Tuning a minibinder against an FAD/FMN-containing dehydrogenase

The starting design is a 66-residue, three-helix minibinder that lies across a largely hydrophobic patch on an FAD/FMN-containing dehydrogenase from Pigmentiphaga litoralis. All structures and binding effects here are computed rather than measured, and may be mistaken.

Target: MIKTFAAVVLTLASLGAHAMEPGARVEPWTLDDQFDKPYAFSNDVKVLLVARSMDAAKVVNAAMEDQPAGYLEARKVVYVADIARVPSVGRMFMVPAMKKASYRIVLDREGTVAQKYVEQNDSVTWLQLRDGVLVNQKTYTDPGALRAALERAAD

Starting design: MDLFLEFMLGFAKRFLRKSKKGAKAIREFLEESEEDPYFSKSQIEEFRRVAEEVERELRRRRRRRR

Folding the sequences together gives this model.
């Protein structure tokens, strides 16, 4: 259940200590996806979904199980994976694994975008946006909860 | 699809083919994963276990070829 105006309070424990608060604007950025195709952030994005660890990436992957191509795009959700902390020798195997996903993964190889908005590594961060401005922020550790949130985002 | 499994399998396949470079890559991976790691401790332990099993299987295959 989303209580958007009351939901600003839903993330109160995280917002006071983090880089991004409700009302903050997402600065323009461009990153390549897992296939080396550029993605430029657009103010029509409704959700930035951010993972900064393998545990968080696995939650996203499980939530996206059996979903068709275009599922995130139809919901105006953009998934950013911060892989800056993946050891360099490991990156040659991580990106090929990500290419097997049915969904687009925007790769933040240096962490420069993710670190502006997200401090936590162990959960998936959901940044709800309106015209490029943060309205609400949530975190997920349960794939079922994230999947339900994604399904509702189509409303 | 299990993202960590796919990652481990890709790493393991490389190790099966290039034993010396694979061992070096595993050590570098483990050393770099100690500080501010992308992977959890349990994931690193699972990675180590899988790498050890692959190495054991490689030794069995080499003996049989002889």
């Amino acid at each position: 259940m989303i209580k958007t105006f009351a939901a600003v309070v839903l993330t109160l424990a995280s917002l006071g200590a983090h880089a991004m608060e409700p009302g903050a604007r997402v600065e323009p950025w461009t990153l390549d996806d897992q296939f080396d195709k550029p993605y430029a952030f657009s103010n029509d994005v409704k959700v930035l979904l951010v993972a900064r660890s393998m545990d968080a990436a696995k939650v996203v992957n499980a939530a996206m199980e059996d979903q068709p191509a275009g599922y995130l795009e139809a919901r105006k959700v953009v998934y950013v994976a911060d892989i800056a902390r993946v050891p360099s020798v490991g990156r040659m195997f991580m990106v090929p694994a990500m290419k097997k996903a049915s969904y687009r993964i925007v790769l933040d190889r240096e962490g420069t975008v993710a670190q502006k908005y997200v401090e936590q590594n162990d959960s998936v961060t959901w940044l709800q946006l309106r015209d490029g401005v943060l309205v609400n922020q949530k975190t997920y550790t349960d794939p079922g909860a994230l999947r339900a949130a994604l399904e509702r985002a189509a409303d | 699809m299990d993202l960590f499994l796919e990652f481990m399998l890709g790493f393991a396949k490389r190790f099966l083919r290039k034993s010396k470079k694979g061992a070096k890559a595993i050590r570098e991976f483990l050393e770099e994963s100690e500080e501010d790691p992308y992977f959890s401790k349990s994931q690193i332990e699972e990675f180590r276990r899988v790498a050890e099993e692959v190495e054991r299987e490689l030794r069995r295959r080499r003996r049989r070829r002889r």

The binder's first helix sets L3, F4 and F7 against a target surface that includes M54, F93, M94 and A97. On the second helix, F29 covers target P87, V89 and G90, and in the following loop Y38 lodges between target R52 and R85. Below, substituted residues always belong to the binder, and the residues they touch belong to the target. Each step is compared with the working design, which changes only when a variant ranks higher.

Step 1 is E6->D + F7->M + F29->L. E6 forms a salt bridge with K100, F7 rests on G90, F93 and M94, and F29 covers P87, V89 and G90. The variant ranks lower. D6 keeps the bridge, but M7 loses G90 and L29 reaches only P87, so reduced aromatic coverage is a plausible cause.

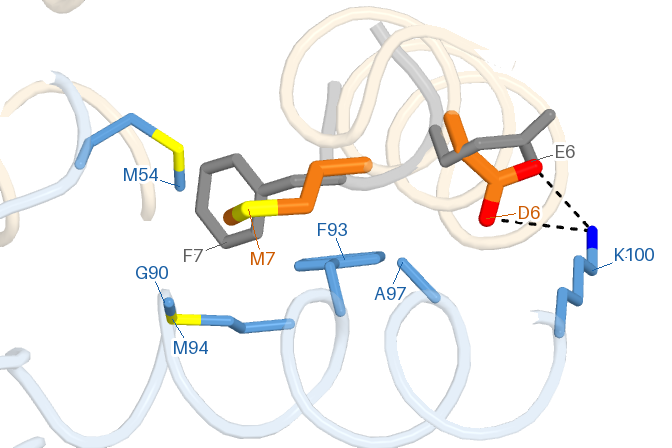
F7->M and E6->D near target G90, F93, M94 and K100, with old side chains gray, new ones orange and target residues blue. Each close-up shows one of several predicted models, with close polar atoms joined by dashes; the text counts only contacts that most of the models share.

Step 2 tries L3->W + E6->Q + A25->W. L3 sits among M54, A57, A97 and M98, E6 pairs with K100, and A25 grazes V89. Computed binding goes down. Both tryptophans reach more of the target, but the salt bridge disappears, as does binder M1's backbone hydrogen bond to N61. The extra bulk may not repay those polar losses.

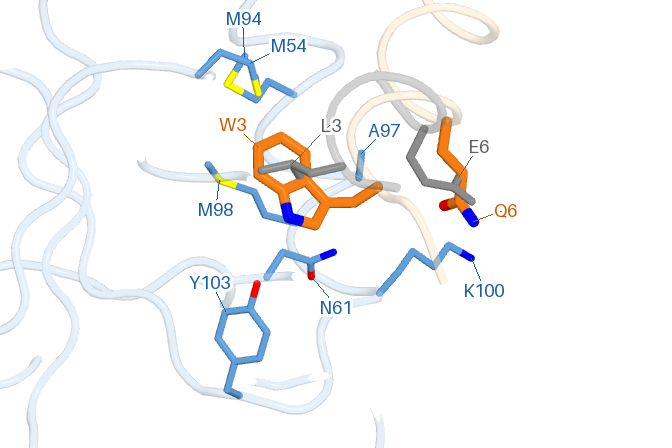
L3->W and E6->Q beside target M54, N61, M98 and K100.

Step 3 makes F4->L alone, replacing a ring that touches M54 and K58. It underperforms in silico. Leucine keeps M54 but misses K58, suggesting that the ring's reach matters.

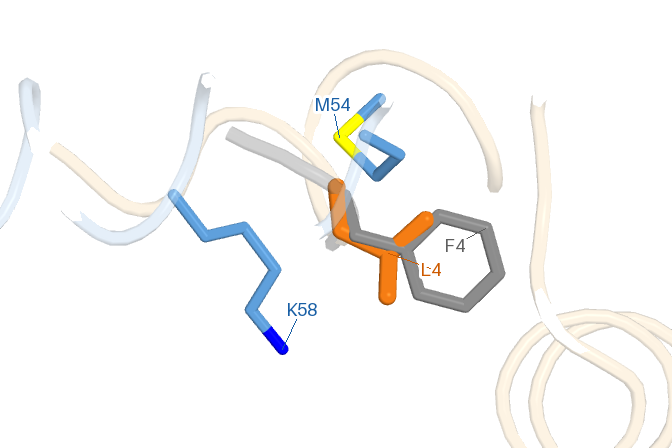
F4->L with target M54 and K58.

Step 4 combines M1->T + E6->K + F39->Q. M1 contacts N61, K100 and A101, E6 pairs with K100, and F39 lies against M54, P87 and M94. The variant ranks far lower, and no reliable bound arrangement emerges. Lysine could repel K100, and glutamine puts a polar group on a greasy surface, but the effects cannot be separated.

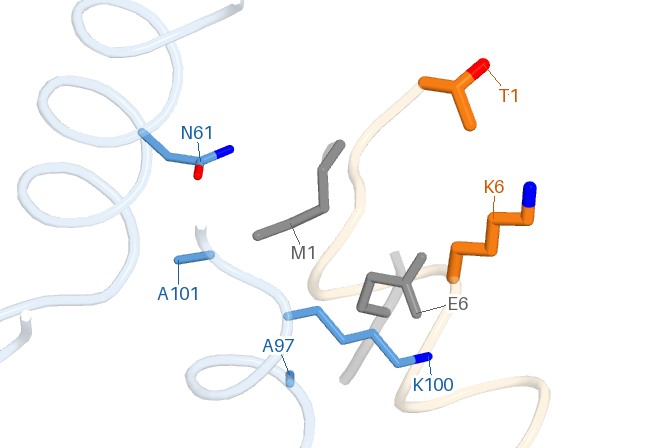
M1->T and E6->K overlaid on the earlier pose, near target N61, K100 and A101.

Step 5 is F7->M + D36->Y. F7 covers G90, F93 and M94, while D36 forms a salt bridge with R85. The pair is predicted to destabilize the complex. M7 again misses G90, and Y36 touches R85 without complementing its charge. Either loss could contribute.

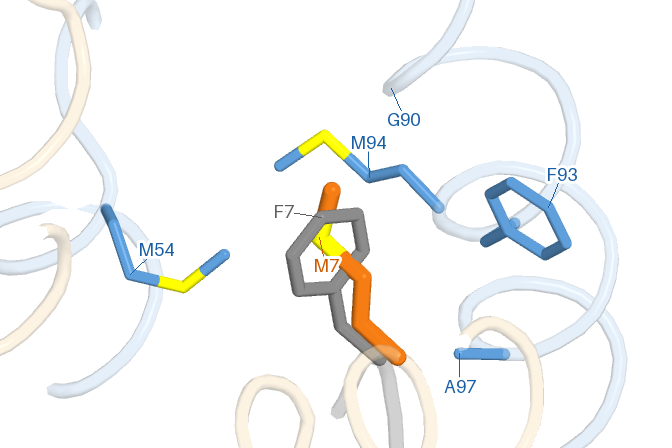
F7->M among target G90, F93 and M94.

In step 6, D2->N alters a residue that only brushes K58 and N61. Computed binding falls. N2 retains just the faint N61 contact. Weaker attraction to the positive K58 is possible, though such marginal contacts explain little.

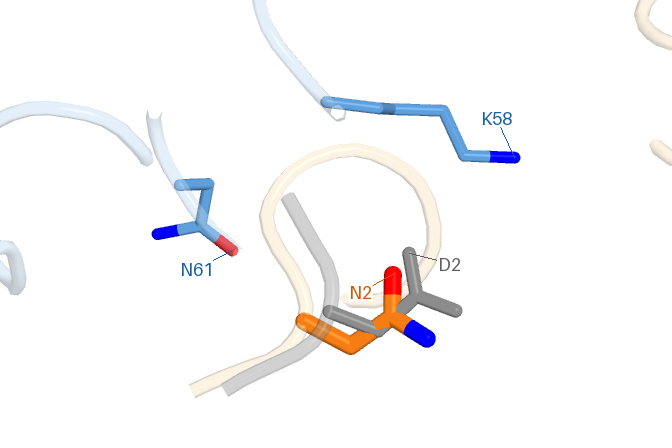
D2->N near target K58 and N61.

Step 7 tests Y38->R. The tyrosine nestles against R52, S53, M54, R85 and V86, and its backbone hydrogen-bonds to that of M54. The variant underperforms by a wide margin in silico and cannot be placed with confidence. A positive side chain between two target arginines probably adds repulsion to the loss of ring packing.

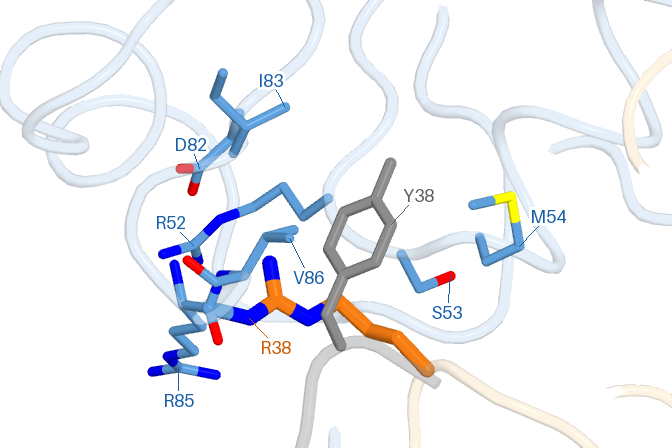
Y38->R amid target R52, M54, R85 and V86.

Step 8 applies E6->T + F7->S, changing K100's salt-bridge partner and the ring over G90, F93 and M94. It ranks lower. The binder shifts, with T6 off the target and S7 against A97. Binder D2 gains a salt bridge to K58, but this apparently fails to offset the losses, which include binder M1's contacts.

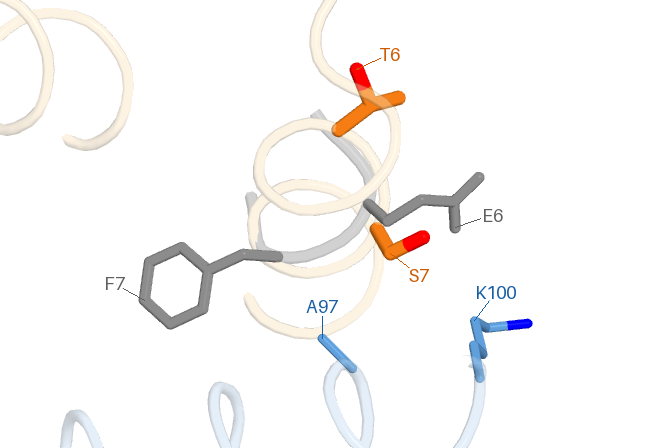
F7->S and E6->T near target A97 and K100, with the old binder overlaid on the new pose.

Step 9 is S33->M + Y38->E. S33 skims P87, and Y38 fills the site between R52 and R85. Computed binding drops steeply, leaving no dependable model of the complex. Although the methionine may contribute, a negative charge seems no better a replacement for the ring than a positive one.

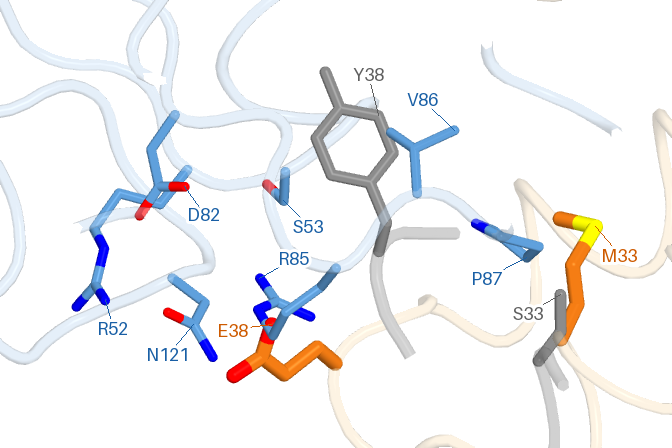
Y38->E and S33->M overlaid on the earlier pose, near target R52, R85 and P87.

Step 10 tries A12->L + Q43->D. A12 has no consistent target contact, while Q43 touches M54 and hydrogen-bonds to D55. The variant ranks higher, and both substitutions enter the working design. D43 forms a salt bridge with K58, which may outweigh its closeness to the negative D55. L12 still makes no steady contact, though an indirect contribution is possible.

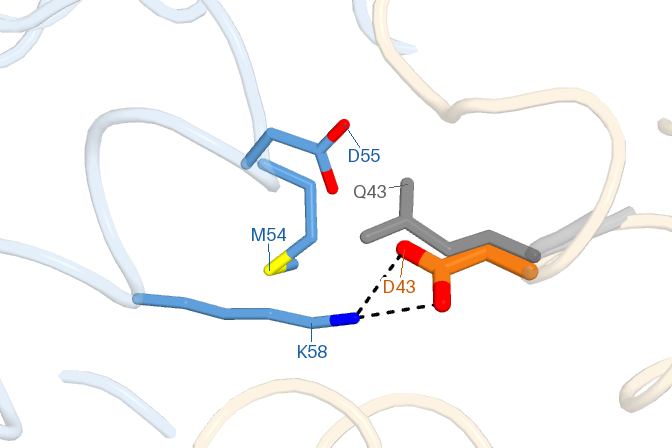
Q43->D with target M54, D55 and K58.

Step 11 combines E28->L + F29->L + D43->E. E28 grazes V89, F29 rests on P87 and V89, and D43 pairs with K58. The combination underperforms in silico. E43 keeps the bridge and L28 settles against V89, but L29 loses V89, as in step 1. The missing ring is a reasonable suspect.

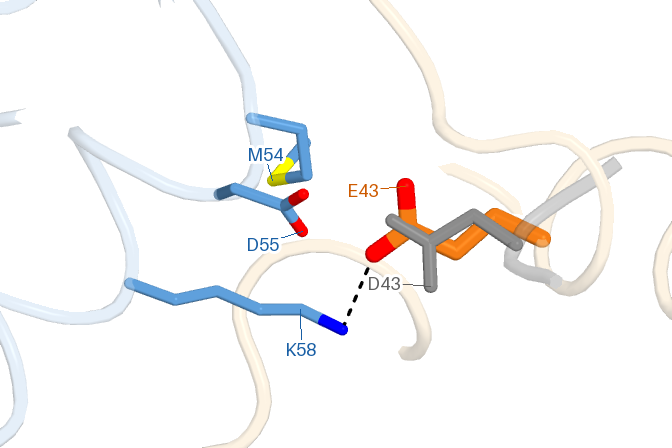
D43->E with target M54, D55 and K58.

Step 12 repeats Y38->R in the updated working design, where the tyrosine touches I83 as well as its earlier partners. It is predicted to destabilize the complex severely. Again no trustworthy pose appears, consistent with arginine being ill suited to this positive site.

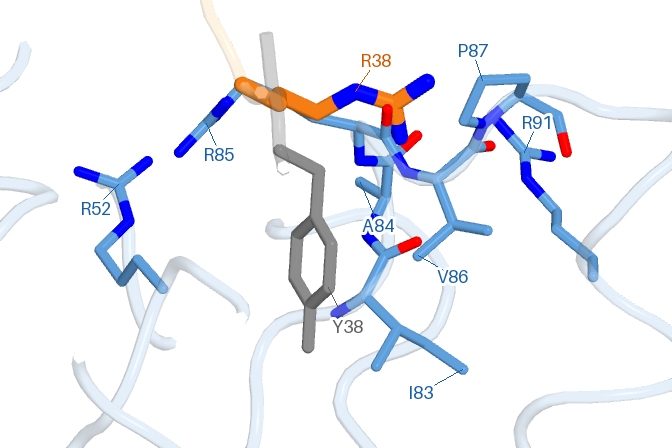
Y38->R overlaid on the earlier pose, near target R52, I83 and R85.

Step 13 is F4->V + R14->L. F4 spans M54 and K58, and R14 leans on F93. Computed binding goes down sharply. L14 still meets F93, but V4 loses M54. Valine is short and a poor helix former, which may matter, although the contact change is modest for so large a drop.

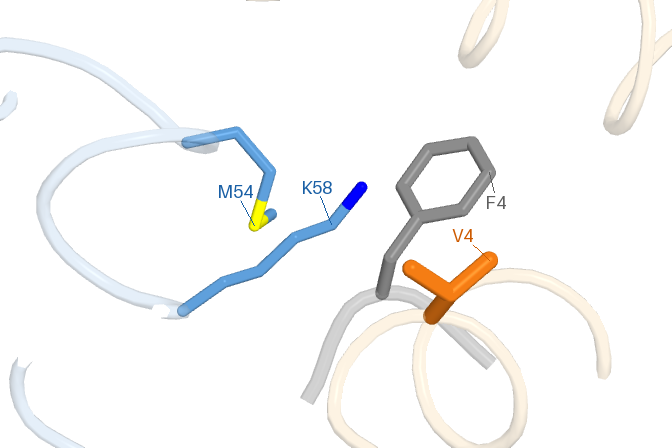
F4->V beside target M54 and K58.

Step 14 makes F7->N alone, replacing the ring on G90, F93 and M94. It outperforms the working design in silico and is kept. N7 lies against A97 and K100 instead, suggesting that the first helix has reseated into a better overall fit. Methionine and serine were tried here only alongside other substitutions and in the starting design, so their results never established a need for the ring.

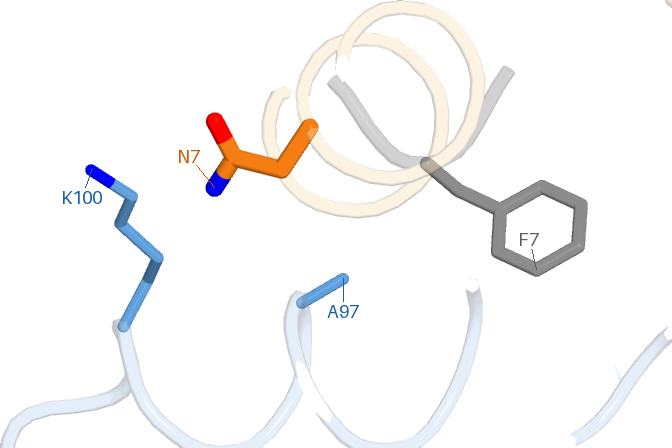
F7->N near target A97 and K100, with the old binder overlaid on the new pose.

Step 15 applies D2->N + P37->D + E52->R. D2 now rests on K58, P37's backbone hydrogen-bonds to R85, and E52 has no steady partner on the target. The set is predicted to stabilize the complex, and all three carry forward. N2 hydrogen-bonds to the backbone of K58, while D37 forms a salt bridge with R85 and a hydrogen bond with N121. Binder R52 stays out of the interface. The new polar contacts probably help, but none is tested alone. The contrast with step 6 could reflect the reseated helix or the accompanying substitutions.

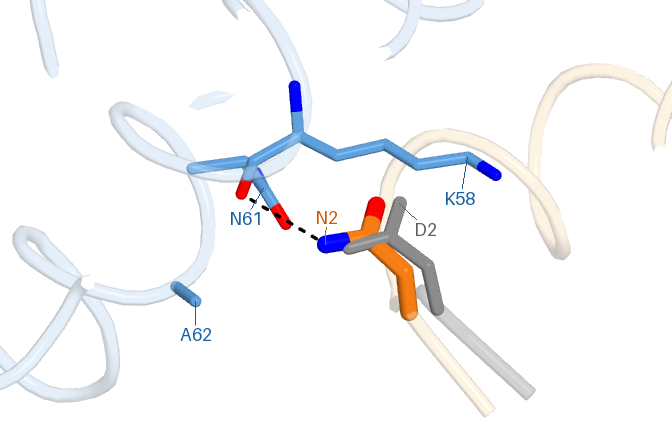
D2->N with target K58, N61 and A62.

Step 16 tries L3->S + F4->I + A25->D. By now L3 only brushes N61, F4 occupies a pocket formed by M54, A57, N61, M94, A97 and M98, and A25 touches V89. The variant ranks lower. I4 retains only N61, binder N2 loses K58, and D25 puts a charge against V89. Vacating the hydrophobic pocket is a likely cost.

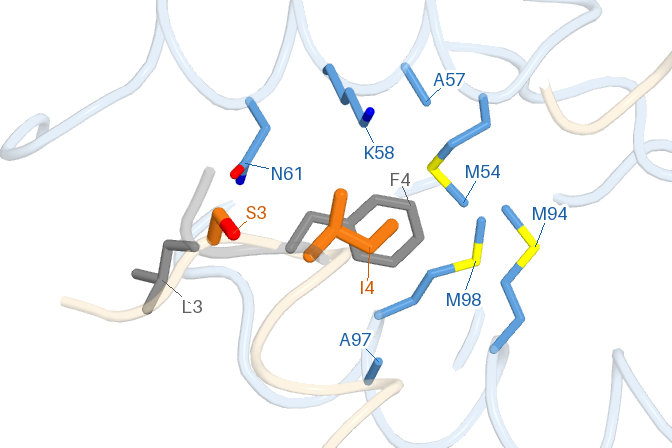
F4->I and L3->S among target M54, A57, N61, M94 and M98.

In step 17, L5->F enlarges a side chain lying on M54 and K58. Computed binding is essentially unchanged, so the working design keeps leucine. The ring touches the same residues, and its extra size appears to add little.

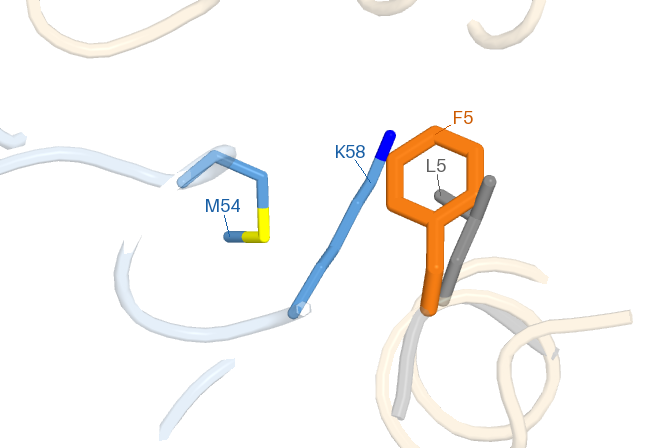
L5->F beside target M54 and K58.

Step 18 is L3->M + A25->V + F29->Q. L3 skims N61, A25 meets V89, and F29 covers P87, V89 and G90. It underperforms in silico. M3 remains peripheral, V25 loses steady contact, and Q29 keeps only V89. This again hints that the patch prefers a broad, nonpolar ring.

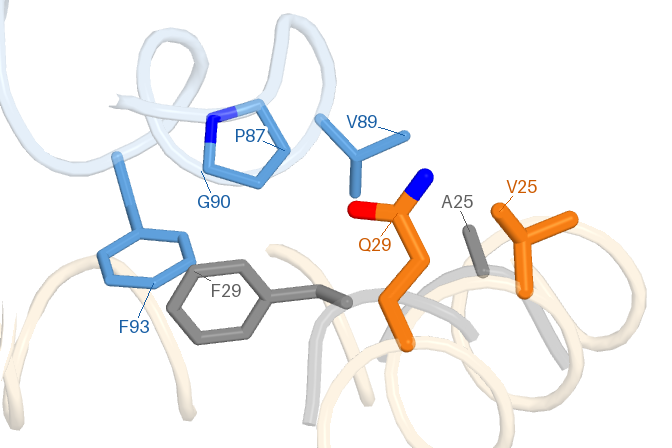
F29->Q and A25->V near target P87, V89, G90 and F93.

The best design is the one from step 15, which ranks far higher than the start. It carries D2->N + F7->N + A12->L + P37->D + Q43->D + E52->R.

Final design: MNLFLENMLGFLKRFLRKSKKGAKAIREFLEESEEDDYFSKSDIEEFRRVAREVERELRRRRRRRR

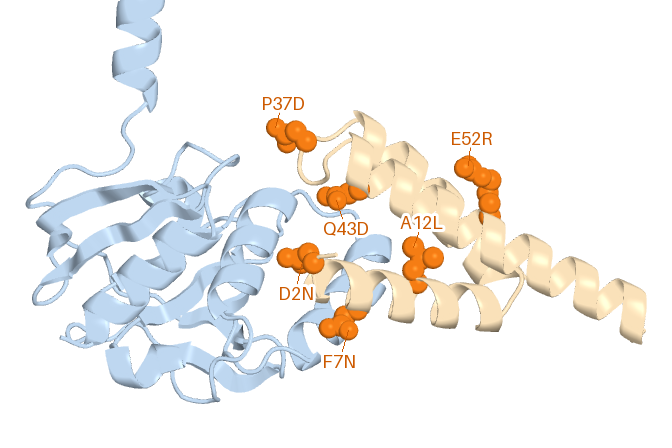
The final complex, with the target pale blue, the binder pale orange and side chains that differ from the start as orange spheres.

For this target, the predictions favor aromatic anchors with polar contacts around them. Binder F4 fills the methionine-rich pocket around target M54, M94 and M98, Y38 sits between target R52 and R85, and F29 covers target P87, V89 and G90. Single substitutions support the rings at positions 4 and 38, whereas the case for F29 and F39 rests on combined changes. Binder L5, M8, F11, L12 and F15 extend the hydrophobic face, and position 5 accepts leucine or phenylalanine.

Around that face, the predictions favor asparagine over phenylalanine at binder position 7 and, less certainly, aspartates at 37 and 43 facing target R85 and K58. They disfavor a charged side chain at 38, aliphatic replacements at 4, and variants lacking the ring at 29 or 39. Added bulk alone brings no reliable predicted gain, so each side chain is best chosen for the surface it faces in the current pose.